# Engineering a nanobody against a DUF1653 domain-containing protein

The target is a DUF1653 domain-containing protein, possibly just one domain of it. Its binding site lies mostly on β-strands, where aromatic and aliphatic side chains sit among charged ones.

Target sequence: MKKSEYEYRIRKKHYSGKKFLCWIEYKTSRRRFYLWGDVIEVWCEYKEPVLDALDAEVLDTVCFDDVEHAQNYVKKLKSGELDDEIIST

Starting nanobody (VHH) sequence: EVQLVESGGGVVQPGGSLRLSCAASGSISSNYPMAWYRQAPGKQRELVALIFRNGFSISADSVKGRFTISRVNAKDTVYLQMNSLRPEDTALYYCYMEDHTPYGYEDYWGQGTLVTVSS

Here is the predicted structure of the unmutated complex.
């Protein structure tokens, strides 16, 4: 499923000292139990590749400390700018 | 189940330094931010610093420039380097982890390690 095809929301989490972070979640479907049970709708964190200490590429949450920046990133995701492409040769 | 084990607390003089560490073990289901909180006697527990696996972090204004949070993902370990310590930094310091899963967020707390800054 392309990034532009998901439904998105922004989760804002408050911490002490008037600090907050926010990140993007996308709506998808999961079974309640592995391979079994009802299909339920869940919200997963939007993640992008980063390098860990072993130079392995892992996915981690894209965080923002400004809600407007997160909102602009959702617009970018919905625009198709970040969709994977197949390039003919 | 996740367990958090803190170490590095102690007694230091004002202007001194300490390094706290916290190792996470057990069944960690997703990516997880780790943090340090502190609670002084008669005060509410407050965030000191929080860090995601990708290194994105926030910290309390009262510790900026003096405390540095870092983590080693391969060890599931977070550190707090505390420099230029002041008497008001005296508190019980707690390790904290948010396990972010599709089914809900789970909070885990360590037992705490005591930091005392006194002359």

All structures and binding changes here come from computation, not laboratory measurement. Residues are numbered sequentially along each chain, not by an antibody scheme, and mutations always refer to the binder.

Initially, the binder's CDR2 rests on target L21, W23, D60 and C63, its CDR3 reaches target K13, E25 and E45, and its framework touches target Y15. This design is the first lead.

## Round 1: P33S/G55R/P102L

The P33S/G55R/P102L variant shows far better predicted binding and becomes the current lead. In CDR2, R55 packs against target V50 and makes a backbone hydrogen bond to target D60, where glycine had no steady contact. In CDR3, L102 gives up proline's contacts with target V42 and C44, while position 33 in CDR1 stays uninvolved. Binder R53 also gains a salt bridge to target E45. The new CDR2 contacts plausibly help, but no mutation is tested alone.

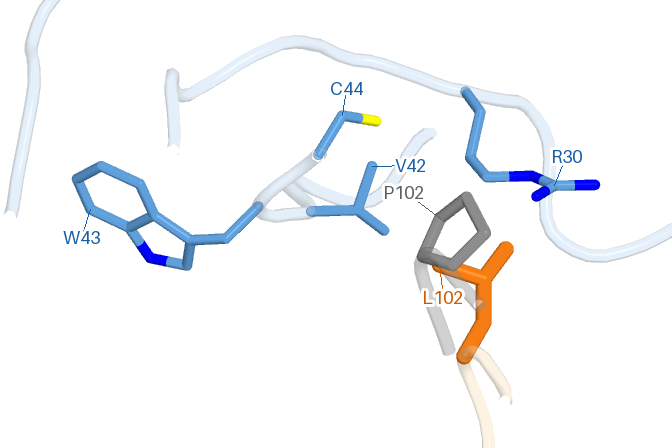
P102L near target R30, V42, W43 and C44, with the old side chain gray, the new one orange and target residues blue. Each close-up shows one of several predicted models, with close polar atoms joined by dashes; some don't hold up in repeat predictions, and the text doesn't count them.

## Round 2: L50F/I58E/E98F

L50F/I58E/E98F is thought to leave the binder far less able to bind, and no reliable pose emerges. In the current lead, L50 touches target Y15, I58 touches target L21, and E98 bonds with target K13 and Y15. Phenylalanine cannot supply that salt bridge or hydrogen bond, and glutamate probably suits the leucine surface poorly.

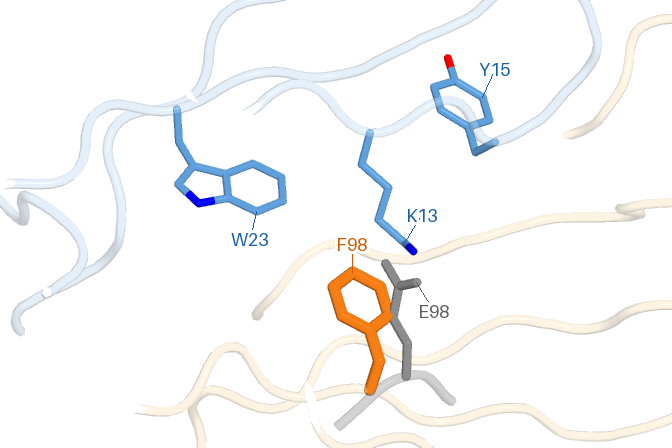
E98F beside target K13, Y15 and W23.

## Round 3: N31Y/N54S/L102P

The N31Y/N54S/L102P variant is predicted to be a far worse binder than the current lead. Y31 leans on target K47 but loses asparagine's hydrogen bond to it. S54 still hydrogen-bonds to target D60, without the former backbone bond or packing. P102 regains contact with target C44, which apparently does not compensate.

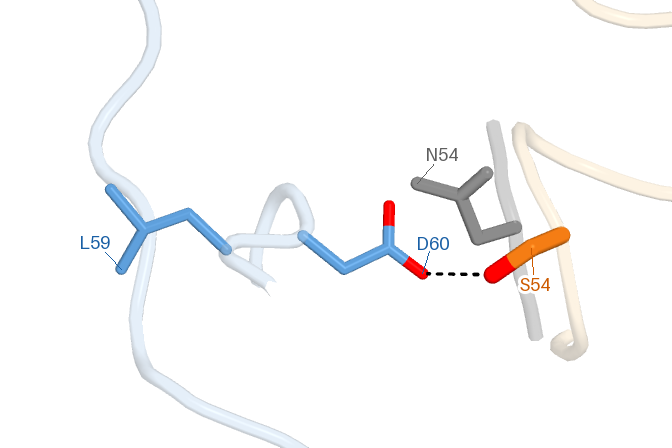
N54S beside target L59 and D60.

## Round 4: N54R/I58F/H100V

For N54R/I58F/H100V, the forecast is better binding, and it becomes the current lead. R54 keeps the backbone bond to target D60 and extends to target V58. The larger F58 covers target K19 as well as L21, and V100 trades contact with target W23 for E45. Framework residue Y37 now packs against target Y15 and hydrogen-bonds to its backbone. Broader packing may explain the gain.

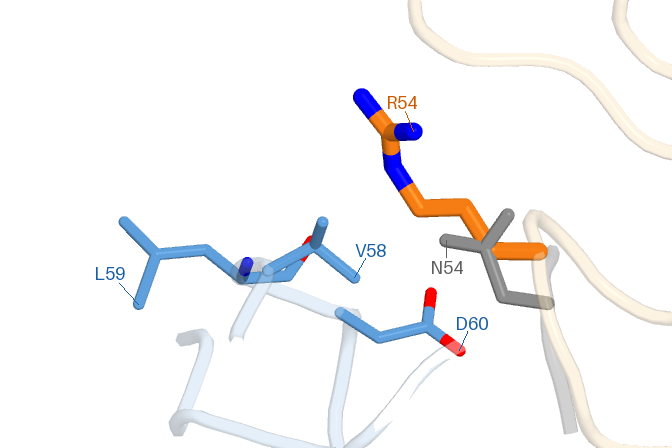
N54R beside target V58, L59 and D60.

## Round 5: L50I/V100T/Y103D

The L50I/V100T/Y103D variant shows poorer predicted binding. I50 still touches target Y15, but binder Y37 no longer does. The more polar T100 loses target E45. D103 only grazes target R30, giving up tyrosine's hydrogen bond to the target R32 backbone. These scattered losses may add up.

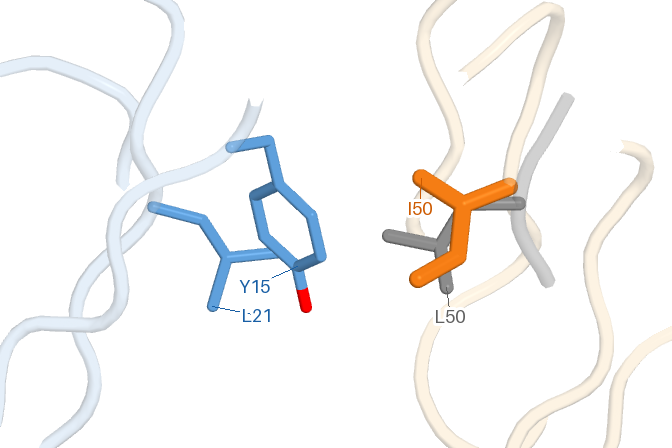
L50I beside target Y15 and L21.

## Round 6: N31Q/L50K/R54H

N31Q/L50K/R54H is expected to leave the binder far less able to bind. The model cannot place it with confidence, so only the old contacts are available: N31 with target E45, L50 with target Y15, and R54 with target V58 and D60. Putting lysine's charge into a hydrophobic contact is one plausible cost.

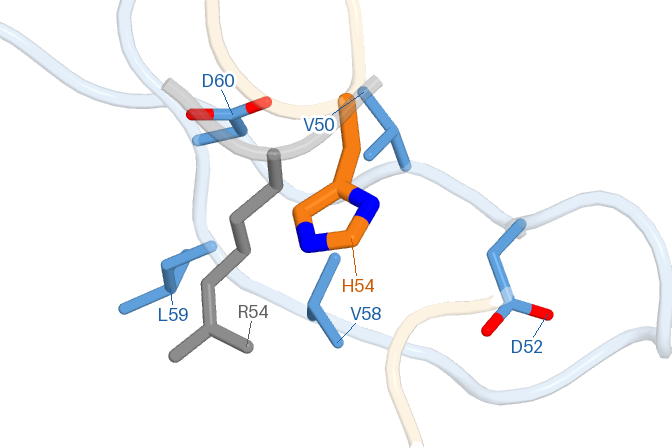
R54H near target V50, D52, V58, L59 and D60.

## Round 7: N31L/L102F/D107E

N31L/L102F/D107E is modelled as about as good a binder as the current lead, which stays. L31 loses the hydrogen bond to target E45. L102, by now against target R30 and V42, gives way to a ring against R30, R32 and I40. E107 preserves the salt bridge to target K13. These positions seem tolerant, though gains and losses could cancel.

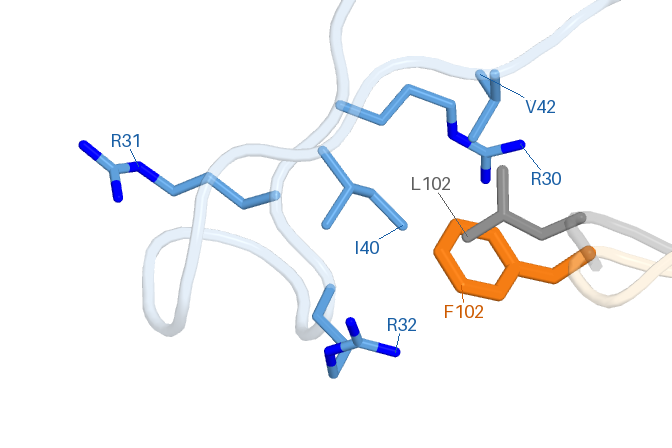
L102F near target R30, R31, R32, I40 and V42.

## Round 8: L50V/F52M/R55M

The short version for L50V/F52M/R55M: likely far worse binding, with no dependable pose. In the current lead, F52 nestles among target L21, W23, T61 and C63, and flexible methionine may fill that space less well. Valine shortens the side chain facing target Y15, and M55 cannot reproduce arginine's hydrogen bonds to the backbone of target L51 and D52.

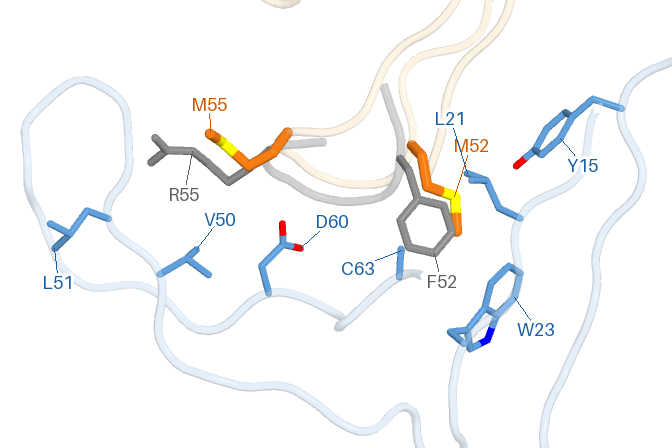
F52M and R55M near target Y15, L21, W23, V50, L51, D60 and C63.

## Round 9: L50K/R54Q/R55K

The L50K/R54Q/R55K variant shows far poorer predicted binding and finds no convincing pose. It alters both arginines beside target D60 and again puts lysine where leucine meets target Y15. Sharing L50K with round 6 casts suspicion on that mutation without isolating it.

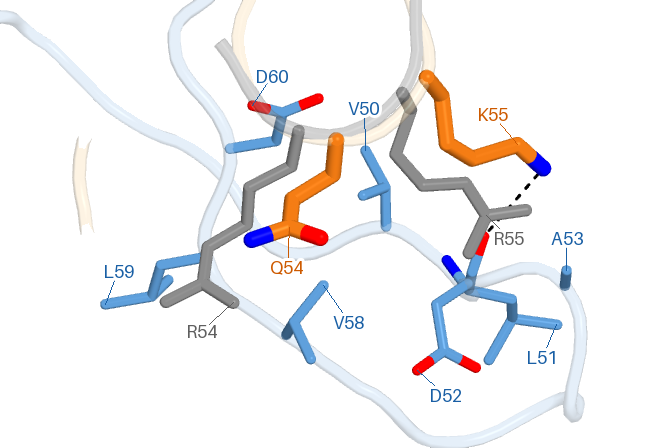
R55K and R54Q near target V50, L51, D52, V58 and D60.

## Round 10: R54K/R55E/E98K

R54K/R55E/E98K is predicted to leave the binder far less able to bind, with its placement uncertain. K54 conserves charge, but the other mutations reverse it. In the current lead's pose, E55 would approach the acidic target D52 and D60, and K98 would face target K13. Repulsion is a reasonable inference.

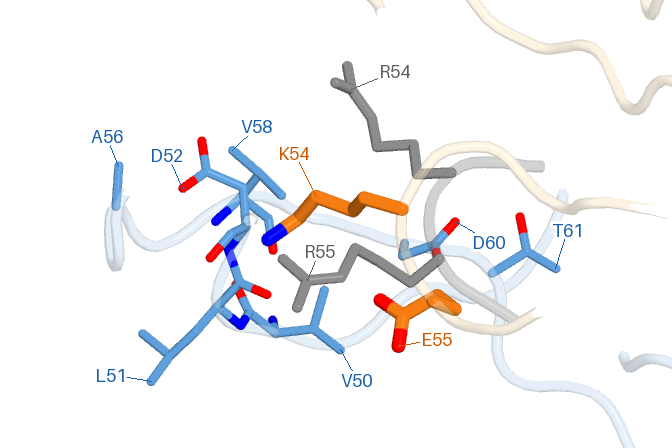
R55E and R54K, laid onto the earlier design's pose, near target V50, L51, D52, V58 and D60.

## Round 11: N31S/R54L/R55I

N31S/R54L/R55I is predicted to be a better binder than the current lead and replaces it. L54 packs against target D60, and I55 against target D52 and V58. Both keep their backbone bonds to D60, so this edge apparently needs no positive charge. Arginine's hydrogen bonds to the target L51 and D52 backbone disappear, and S31 only brushes target E45 and K47. The contacts alone do not explain the improvement.

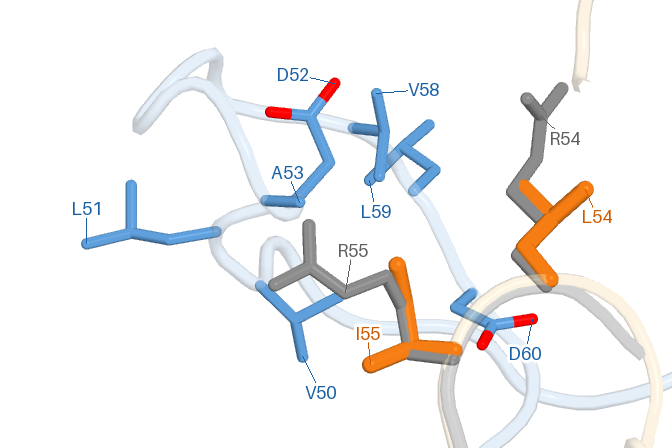
R55I and R54L near target V50, L51, D52, V58 and D60.

## Round 12: F52H/I55V/Y96T

For F52H/I55V/Y96T, the forecast is far worse binding. H52 touches the same target residues as phenylalanine, but its polar ring may suit the largely hydrophobic patch less well. V55 contacts target V50 in place of V58, and T96 loses tyrosine's hydrogen bond to target K13. Binder Y37 also lets go of target Y15.

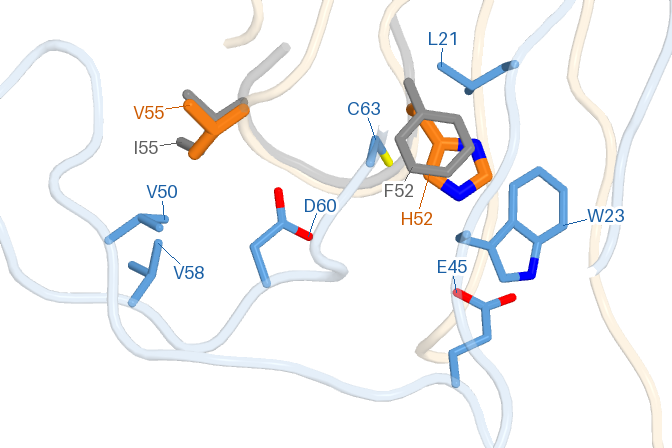
F52H and I55V near target L21, W23, V50, V58, D60 and C63.

## Round 13: F52L/F56H/F58G

The F52L/F56H/F58G variant shows far poorer predicted binding, and no trustworthy complex forms in the model. All three phenylalanines pack around target L21 in the current lead. Making them smaller or more polar together probably dismantles a hydrophobic cluster.

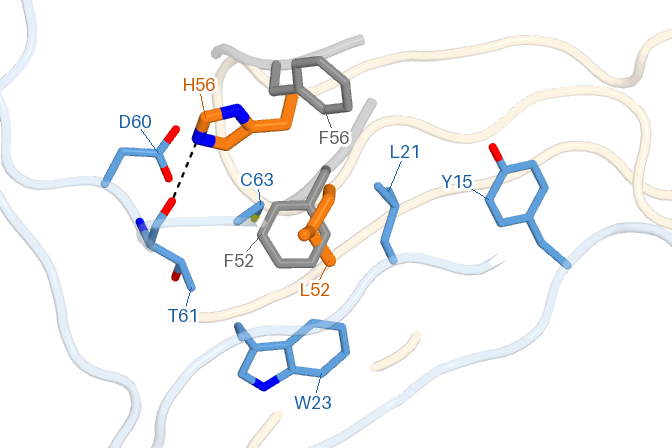
F52L and F56H near target Y15, L21, W23, T61 and C63.

## Round 14: F56H/E98N/Y103W

F56H/E98N/Y103W is thought to leave the binder less able to bind. H56 keeps target C63 but loses L21. Neutral N98 still touches target K13, without the salt bridge or the hydrogen bond to target Y15. W103 makes no lasting contact, whereas tyrosine engaged target R32 and I40. Any of these losses could contribute.

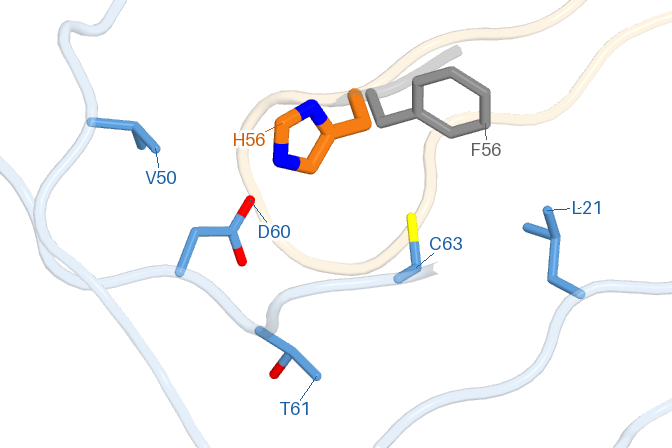
F56H near target L21, V50, D60, T61 and C63.

## Round 15: S31Y/I55G/Y105R

S31Y/I55G/Y105R is expected to be a far worse binder than the current lead and yields no credible pose. Y105 had packed against target R11 and W23 and hydrogen-bonded to W23, E25 and E45. Arginine might suit the glutamates, but it lacks the ring and brings positive charge near target R11. Glycine also removes I55's packing, and Y31 adds bulk at the rim.

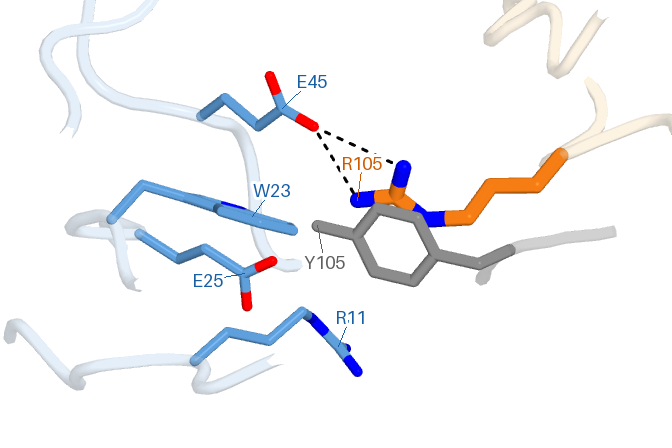
Y105R beside target R11, W23, E25 and E45.

## Round 16: L54G/I55Y/F56W

The short version for L54G/I55Y/F56W: likely worse binding. G54 keeps its backbone bond to target D60 but loses its packing. Y55 spreads over target V50, D52, V58 and D60, while W56 retains target L21 and C63. Binder F58, however, loses target L21, suggesting that the larger rings may disturb their neighbors.

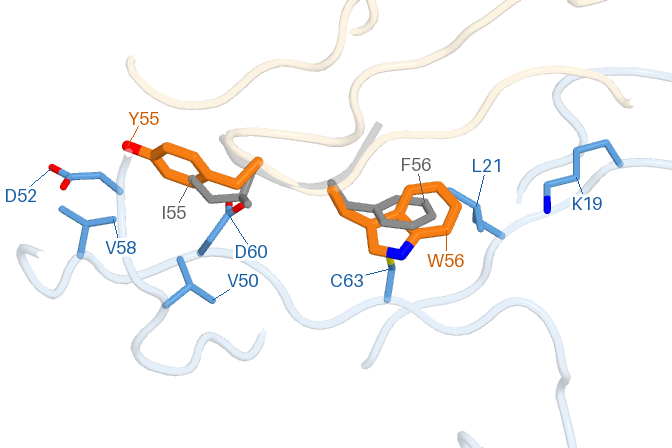
I55Y and F56W near target L21, V50, D52, V58, D60 and C63.

## The final design and what the target favors

The best design is the round 11 variant, carrying N31S/P33S/N54L/G55I/I58F/H100V/P102L relative to the start. Its modelled interface is confident, and its predicted binding is far better than that of the starting nanobody.

Final sequence: EVQLVESGGGVVQPGGSLRLSCAASGSISSSYSMAWYRQAPGKQRELVALIFRLIFSFSADSVKGRFTISRVNAKDTVYLQMNSLRPEDTALYYCYMEDVTLYGYEDYWGQGTLVTVSS

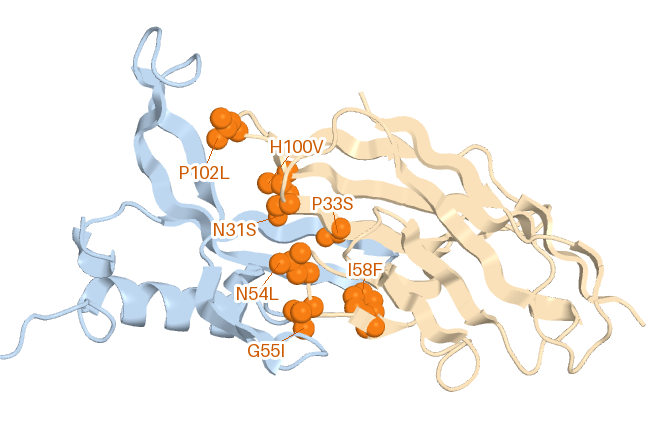
The final complex, with the target pale blue, the binder pale orange and side chains that differ from the start as orange spheres.

Because mutations come in groups, the preferences at single positions are inferences. The predictions favor phenylalanines at binder positions 52, 56 and 58 around target L21, with L50, L47 and Y37 against target Y15. Binder positions 54 and 55 should keep their backbone bonds to target D60. Arginines serve there, but leucine and isoleucine appear in the best combination.

In CDR3, the predictions favor acidic residues at 98 and 107 facing target K13, a tyrosine at 96 bonding to that same lysine, Y103 by target R32 and I40, and Y105 among target R11, W23, E25 and E45. Binder positions 31 and 102 appear to allow some variety. The changes to avoid are charge at binder position 50, smaller or polar replacements in the phenylalanine cluster, loss of the acid at 98, and like charges facing each other across the interface.